# Nanobody variants against the UPF0235 protein EYP17_06265

The target is the bacterial UPF0235 protein EYP17_06265, or possibly one domain of it. The site centres on a helix and the loop that follows it, flanked by residues from near both ends of the chain.

Target sequence: MCIRVRVVPRAKEDKIEGFSPDRILRVRVAAPLEKNRANERLVRVLANALEVARSQVRIVVGRTAREKVVEVKGADPGALERLG

Starting nanobody: QVQLVETGGGLVQPGGSLRLSCTASGFTFSIERMNWVRQAPGKGLEWLSGINAFTGRTYYADSVKGRFTISRDNAKNTLYLQMNSLQPDDTAVYFCAKQKPGVVTRPGNIGALDYWGQGTQVTVSS

Structure prediction before any mutation:
Amino acid sequence: MCIRVRVVPRAKEDKIEGFSPDRILRVRVAAPLEKNRANERLVRVLANALEVARSQVRIVVGRTAREKVVEVKGADPGALERLG
Amino acid sequence: QVQLVETGGGLVQPGGSLRLSCTASGFTFSIERMNWVRQAPGKGLEWLSGINAFTGRTYYADSVKGRFTISRDNAKNTLYLQMNSLQPDDTAVYFCAKQKPGVVTRPGNIGALDYWGQGTQVTVSS
Repeated sequence: MCIRVRVVPRAKEDKIEGFSPDRILRVRVAAPLEKNRANERLVRVLANALEVARSQVRIVVGRTAREKVVEVKGADPGALERLG
Repeated sequence: QVQLVETGGGLVQPGGSLRLSCTASGFTFSIERMNWVRQAPGKGLEWLSGINAFTGRTYYADSVKGRFTISRDNAKNTLYLQMNSLQPDDTAVYFCAKQKPGVVTRPGNIGALDYWGQGTQVTVSS
């Protein structure tokens, strides 16, 4: 499955804030925007929340943008609803 | 540098209640899955309960379901276990344990736990 994600970097804490009305998942990460730091943190946060391995979570679009598309493989039915 | 410190154990009569706490340091508690495990005298480790950091989803072993409640306070880096209707066979050392990040496993796989506290003794006796 694919998830559209809006990342807020340099946050005080990691937090999944839920889906906007247009179905974008808002995620705060406690990491700087600098290349790979925010992305690595985002992948860790999503993998932990969805209870999947990090290798099951990949940023497929927008690696350098705050709005990204993230592919998640093998998450169970209803996993996305638990995020939000 | 990872530390997990359990408190709240003690002696309690059958039917009683006890609340365990586990204070965490040296890792980002607010993103990690956390678990409770116990070891009764002369027995192996028994996984009891787990909780997700982000969703709050909880899991319980059949032996404690309905009697024990896991919870967490991410602002205080603290994990809790409320234990009700305690019986003598709940006598054990109770451990707080952190789940390995990024490893897919079913709830209750003790092999997926990478850091453990020292444990706190709970004794249920008349």

Numbering is sequential along each chain, with no antibody scheme. At the outset, the binder's F54, in CDR2, lies against target D14, I16, V45, N48 and A49, while binder R33, N52 and Y59 converge on target E51. All structures and effects described here are computed, and none has been measured by experiment.

## G102I and V104L

Both replacements enlarge CDR3 residues: G102 grazes target N48 and V52 through R54, and V104 rests on target V52 and A53. Once they are introduced, the predicted interaction weakens sharply against the start. No reliable pose emerges, so crowding is only a guess.

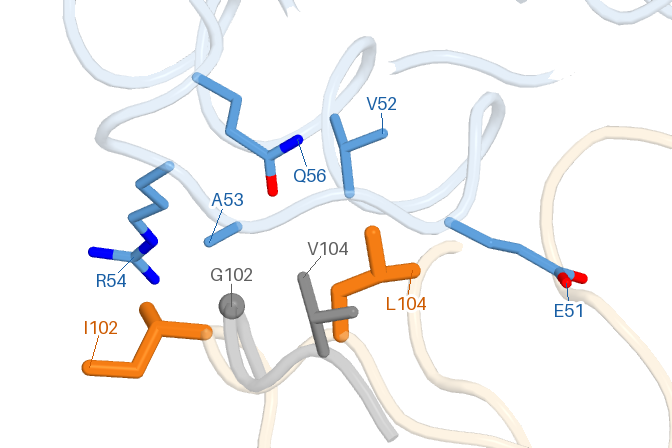
G102I and V104L overlaid on the earlier pose near target V52, A53 and R54, with old side chains gray, new ones orange and target residues blue. The close-ups each come from a single predicted structure, whose polar contacts are dashed; a bond that most other predictions lack is treated as absent in the text.

## I31Y and R57D

Consider I31Y with R57D. Binder I31 contacts target D14 and R44 and makes a backbone hydrogen bond to N48; binder R57 leans on target R82. Relative to the start, predicted affinity is greatly lowered. Aspartate might seem a natural partner for R82, but the complex is too uncertain to show which replacement does the harm.

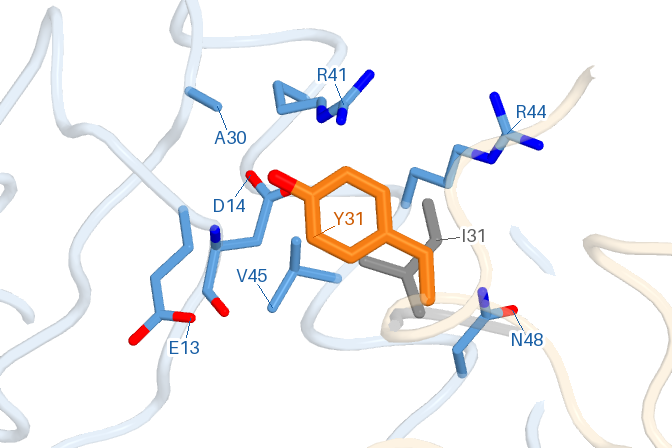
I31Y overlaid on the earlier pose, near target D14, R44 and N48.

## G102R and T105Y

In CDR3, G102 only skims the target and T105 has no lasting contact. G102R with T105Y likely makes the nanobody a tighter binder than the start, and both are carried forward.

Y105 brushes target E51, while R102 sits near the like charge of target R54. Binder R33 gains hydrogen bonds to target N48 and binder T55 meets A49, although binder I31 leaves R44. The benefit may come from this resettling, since neither new side chain makes a persuasive contact.

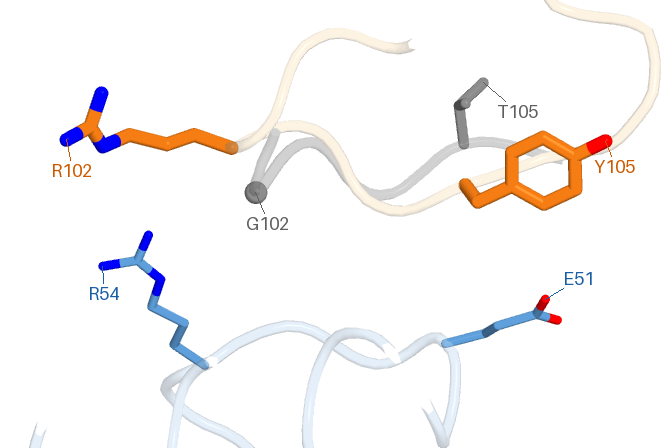
G102R and T105Y beside target E51 and R54, with the old binder overlaid on the new pose.

## S30R and R33H

In CDR1, S30 hydrogen-bonds to target E13, and R33 to the side chain and backbone of target N48. With S30R and R33H, predicted binding improves over the best design so far, and both are kept.

R30 forms a salt bridge with E13 and lies along target K15, despite their shared charge. H33 sits against N48 and retains the backbone bond. Binder N52 gains a bond to the target A49 backbone, and Y105 settles onto target E51, which loses a salt bridge to binder R57. Arginine's reach and histidine's compactness may both help, but their contributions cannot be separated.

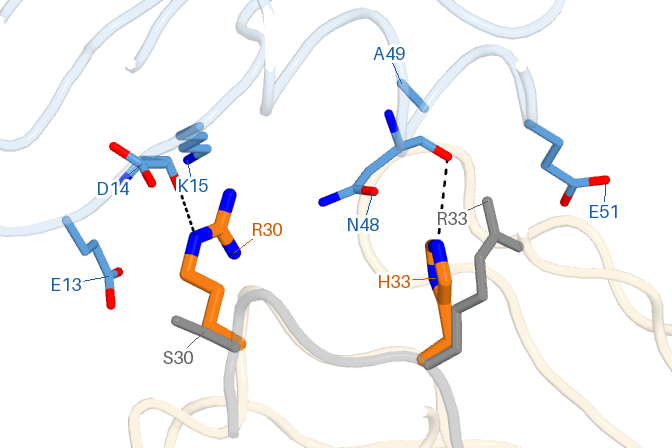
S30R and R33H with target E13, K15, N48 and E51.

## R30S and T55I

Binder R30 pairs with target E13, and T55, in CDR2, touches target A49 and R82. Once R30S and T55I are introduced, the modelled interaction weakens, so neither is kept.

Serine offers E13 only a hydrogen bond, I55 trades A49 for target L83, and binder N52 loses its bond to the target N48 backbone. Any of these could contribute.

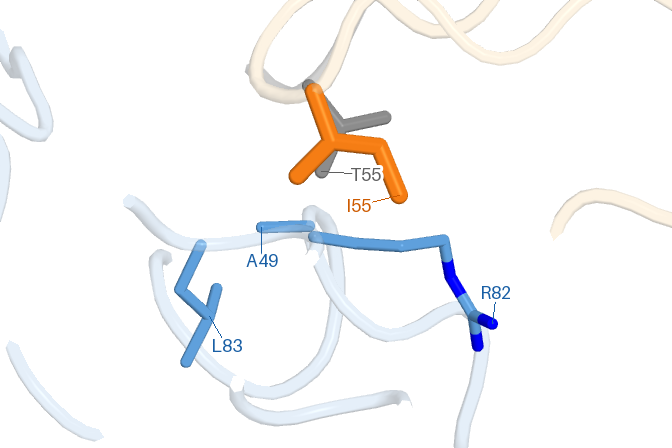
T55I among target A49, R82 and L83.

## R57Y and V104L

Consider R57Y, where CDR2 meets target R82, with V104L, where CDR3 covers target V52 and A53. Relative to the best design so far, computed affinity is much lower, and the binder cannot be placed reliably. Both variants containing L104 fare badly, which hints at limited room there without isolating the cause.

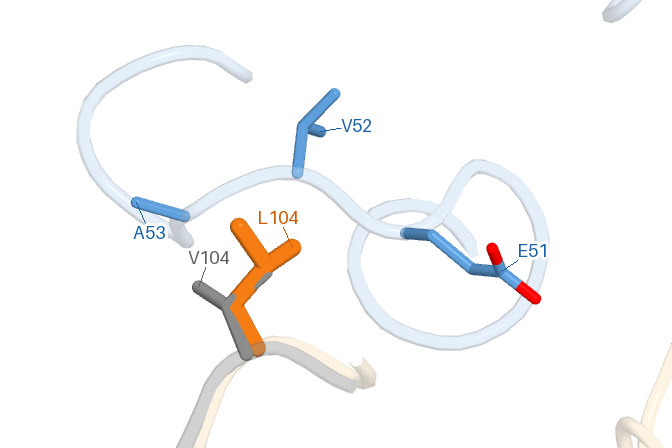
V104L overlaid on the earlier pose beside target E51, V52 and A53.

## V104P

Here only binder V104, over target V52 and A53, is replaced. V104P likely gives a looser binder than the best design so far, and valine stays.

Proline touches the same residues, but binder F54 loses target I16. Its constrained backbone may shift how the nanobody sits in this background.

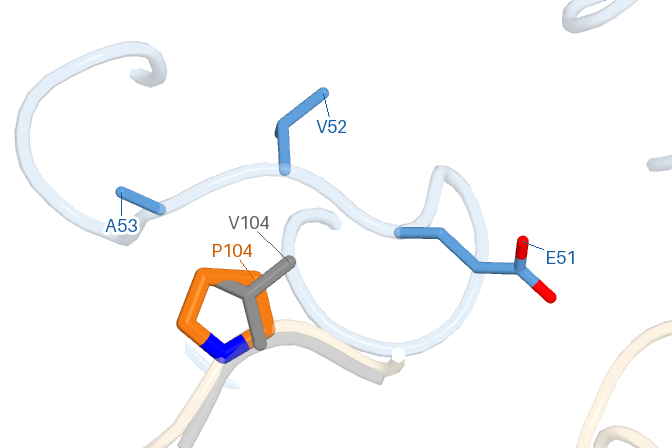
V104P against target E51, V52 and A53.

## R30Y and Y59K

Binder R30 spans target E13 and K15, while Y59, in CDR2, lies against target E51 and hydrogen-bonds to it. With R30Y and Y59K, predicted binding deteriorates severely, leaving no trustworthy pose. Lysine could in principle pair with E51, but perhaps cannot make up for losing both the ring at 59 and the salt bridge at 30.

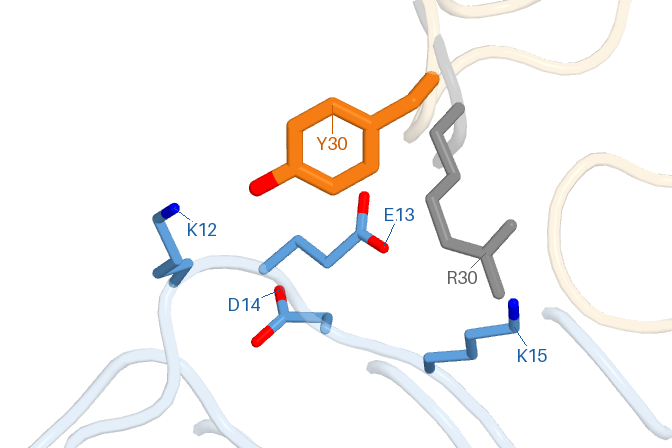
R30Y beside target K12, E13, D14 and K15.

## H33S and R57W

Binder H33 holds target N48, and binder R57 lies on target R82. Once H33S and R57W are introduced, the predicted interaction weakens greatly. The geometry is unresolved; serine may leave a gap, or tryptophan may be too bulky.

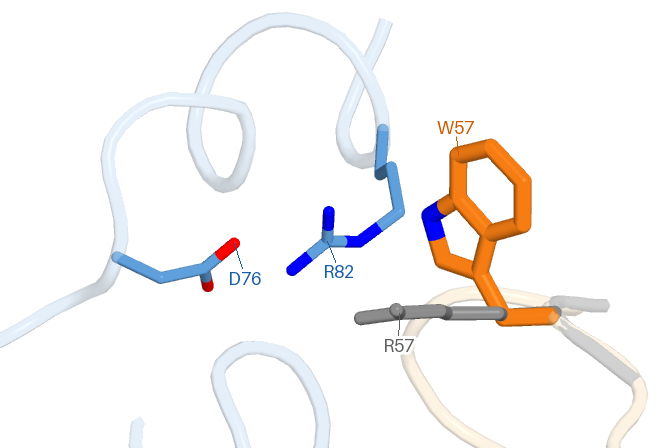
R57W overlaid on the earlier pose near target D76 and R82.

## T28N and R102P

Consider T28N with R102P. T28, in CDR1, just reaches target E13, and binder R102 is close to target R44 and R54. Expected affinity falls far below that of the best design so far, with no dependable pose. Proline removes an awkward charge but might distort CDR3, and an effect of N28 cannot be excluded.

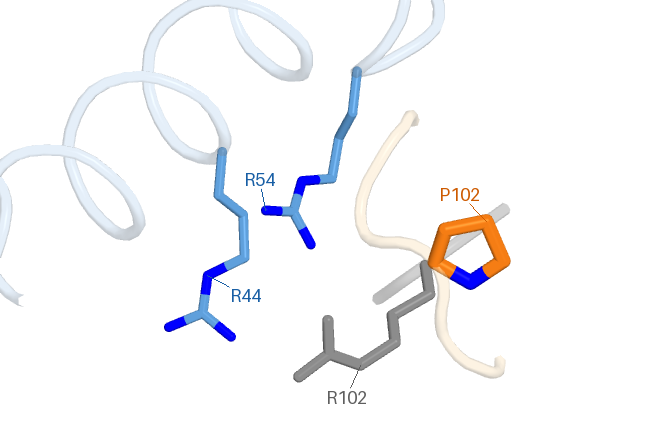
R102P with target R44 and R54.

## T55Y and R102E

Binder T55 sits against target A49 and R82, and binder R102 faces target R44 and R54. T55Y with R102E likely makes a far looser binder than the best design so far. No clear arrangement is predicted. Glutamate should complement those arginines, so I suspect the bulk of Y55, though the pair cannot establish that.

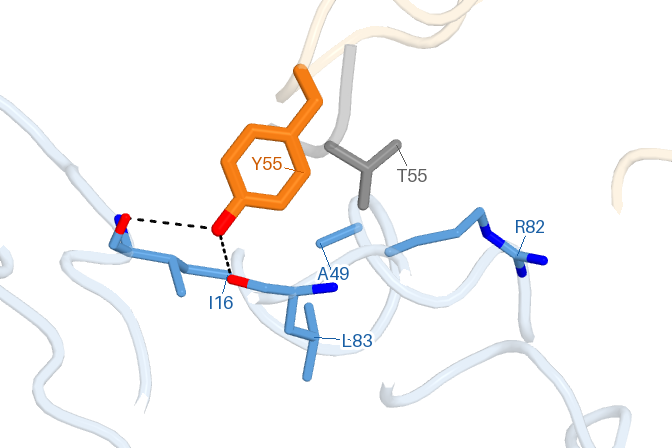
T55Y among target I16, A49, R82 and L83.

## H33S and F54Q

Binder H33 contacts target N48, and binder F54 covers the patch around target I16, V45 and A49. With H33S and F54Q, modelled binding deteriorates steeply and the pose becomes uncertain. Polar glutamine is probably a poor match for that largely nonpolar surface, although S33 may share the blame.

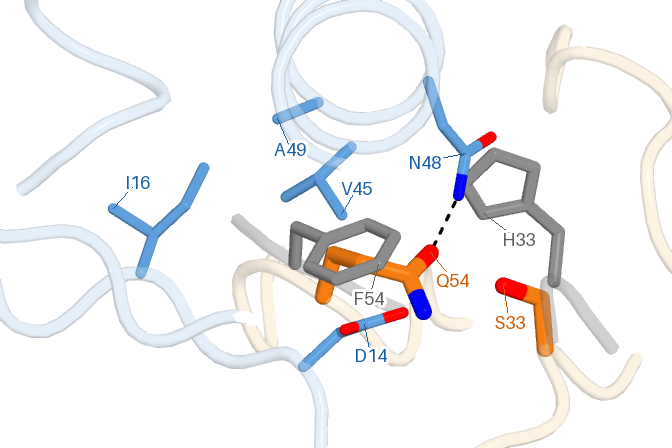
F54Q and H33S with target D14, I16, V45, N48 and A49.

## Y59N

Binder Y59 gives target E51 both a packing surface and a hydrogen bond. Once Y59N is introduced, the computed interaction weakens drastically, and no convincing complex forms. This loss belongs to a single position. Asparagine can donate a hydrogen bond too, so the ring's reach and area are probably what matter.

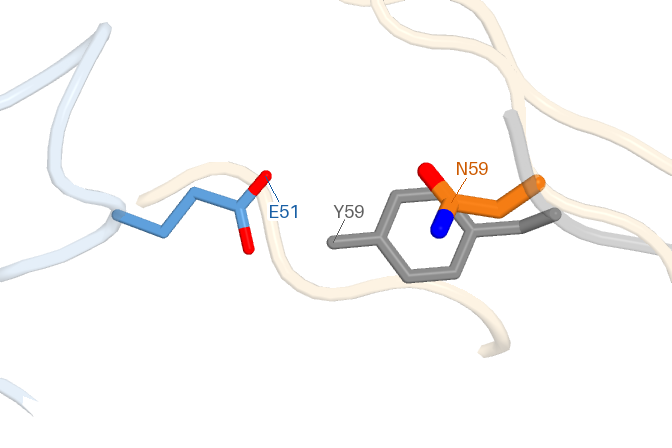
Y59N beside target E51.

## R30S and V104P

Consider R30S, at the salt bridge to target E13, with V104P, over target V52 and A53. Relative to the best design so far, predicted affinity is greatly lowered.

S30 hydrogen-bonds to E13 and P104 keeps valine's partners, but binder N52 loses the target N48 backbone and binder T55 loses A49. The drop exceeds that for V104P alone, suggesting that R30 helps in this setting.

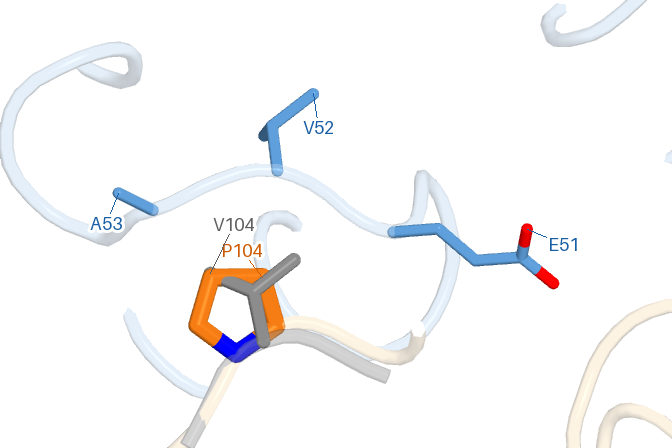
V104P next to target E51, V52 and A53.

## R57Y

Binder R57 presses against target R82 although both are positive. R57Y likely leaves the nanobody neither tighter nor looser than the best design so far, and arginine is retained.

Tyrosine keeps the contact without the repulsion. Binder Y59 gains a hydrogen bond to R82, and binder T55 and V104 reach target L83 and E51, respectively. However, binder H33 loses its bond to the N48 backbone and F54 leaves target I16, so gains and losses may cancel. This tolerance also points to V104L as the likelier problem in the earlier pairing.

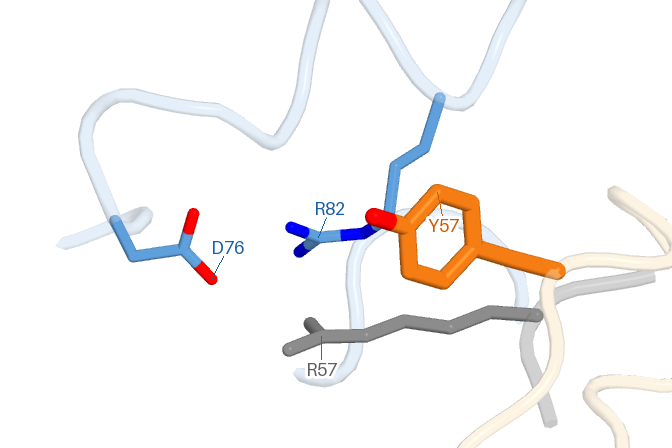
R57Y near target D76 and R82.

## H33F and R102V

Binder H33 bonds to the target N48 backbone, and binder R102 lies near target R44 and R54. With H33F and R102V, predicted binding deteriorates markedly versus the best design so far.

F33 touches target N48 and E51, but its ring cannot make histidine's hydrogen bond, and V102 finds no stable partner. Binder F54 loses I16 and Y105 loses E51. Phenylalanine may disturb the packing around E51, or branched valine may strain CDR3.

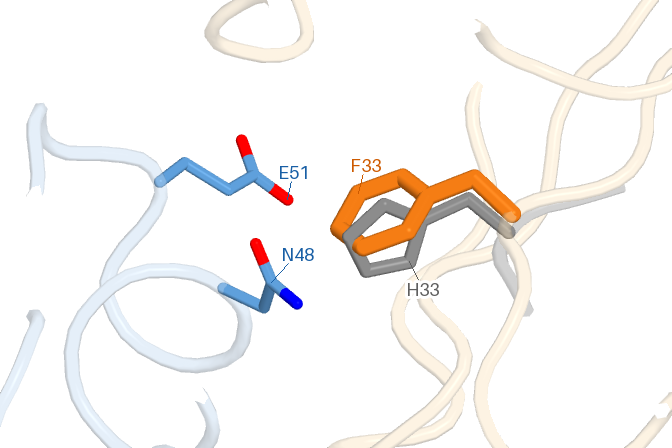
H33F against target N48 and E51.

## T55I

Binder T55, against target A49 and R82, is now replaced on its own. Once T55I is introduced, the modelled interaction weakens greatly.

I55 leaves A49 for target A79, R82 and L83, and adds a backbone hydrogen bond to R82. These contacts do not readily explain the loss, though a small side chain may fit better beside A49. Curiously, the penalty is milder when R30S accompanies it, so the value of R30 seems to depend on context.

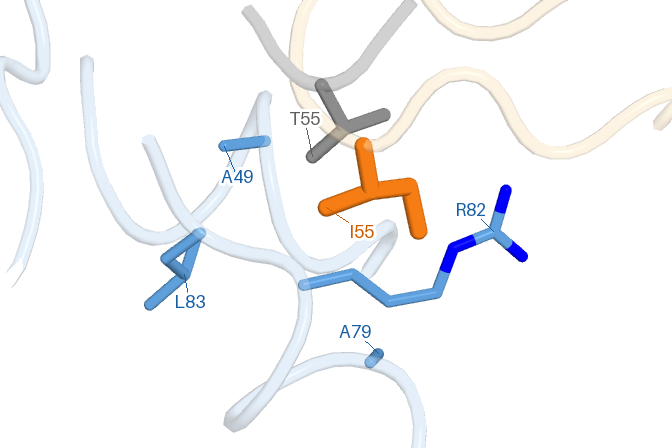
T55I with target A49, A79, R82 and L83.

## R102G

Consider R102G, which restores the starting glycine where the binder's arginine faces target R44 and R54. Relative to the best design so far, predicted affinity is raised, and the replacement is carried forward.

Glycine makes no persistent contact and the rest of the interface is unchanged, so relief of charge repulsion is the likely reason, perhaps helped by loop flexibility. In hindsight, T105Y probably drives the gain it shares with G102R, although it is never tested alone.

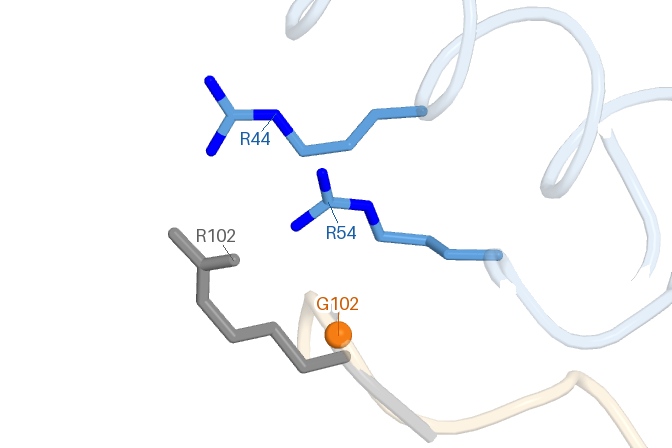
R102G near target R44 and R54.

## H33A and V104P

Binder H33 still holds target N48, and binder V104 covers target V52 and A53. H33A with V104P likely makes the nanobody neither tighter nor looser than the best design so far, and the pair is not adopted.

A33 has no stable contact, while P104 keeps valine's. Binder I31 gains a backbone hydrogen bond to N48 and binder E32 a salt bridge to target R44, whereas R30 loses its salt bridge and T55 leaves target A49. A rearranged CDR1 may compensate, or G102 may let the loop accommodate proline.

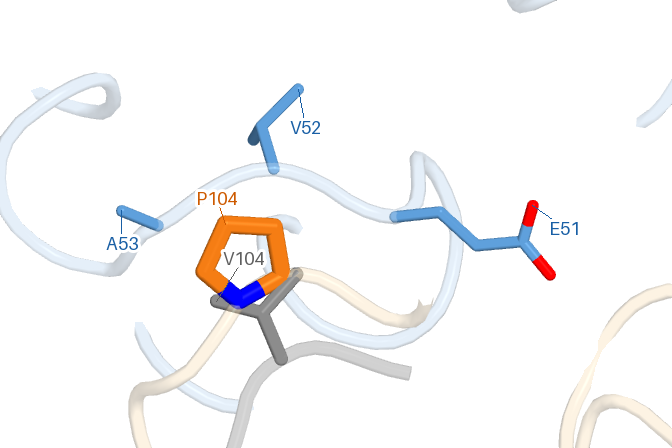
V104P beside target E51, V52 and A53.

## The best design: S30R, R33H and T105Y

The best design overall is the one produced by R102G. It has a confidently modelled interface and is predicted to bind far better than the start.

Final nanobody: QVQLVETGGGLVQPGGSLRLSCTASGFTFRIEHMNWVRQAPGKGLEWLSGINAFTGRTYYADSVKGRFTISRDNAKNTLYLQMNSLQPDDTAVYFCAKQKPGVVYRPGNIGALDYWGQGTQVTVSS

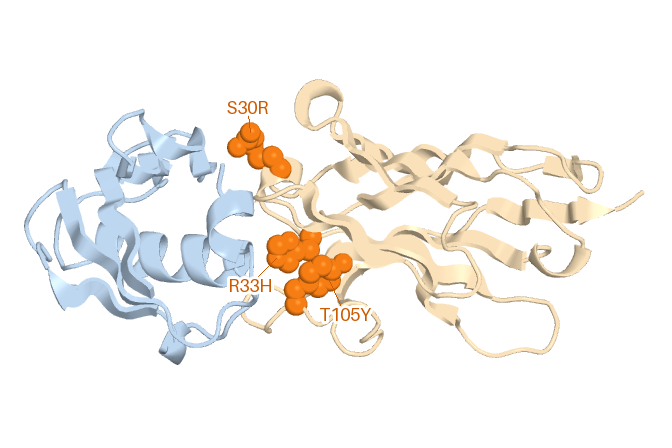
The whole final complex, with the target pale blue, the binder pale orange and side chains that differ from the start as orange spheres.

## What this target wants from a binder

The predictions favor a nonpolar anchor surrounded by polar contacts. Binder F54 covers target I16, V45 and A49, while binder N52 and H33 hydrogen-bond to the helix backbone. Target E51 is a hub, engaged by binder N52, Y59 and Y105 and, through its backbone, by binder R106. Among these, the case for tyrosine at 59 is the most direct.

Around the rim, the models favor arginine at binder position 30 to reach target E13, a small threonine at 55, valine at 104 over target V52 and A53, and glycine at 102. Position 57 accepts tyrosine or arginine against target R82, and in the final design the arginine also pairs with target D76.

The predictions argue against a positive charge at binder position 102, a bulkier residue at 55 and a shorter one at 59. Leucine at 104, glutamine at 54 and serine or phenylalanine at 33 are suspect, though seen only in pairs, and proline at 104 is at best tolerated. Extra contacts alone are a poor guide here: T55I adds some and lowers predicted affinity, while R102G removes a side chain and raises it.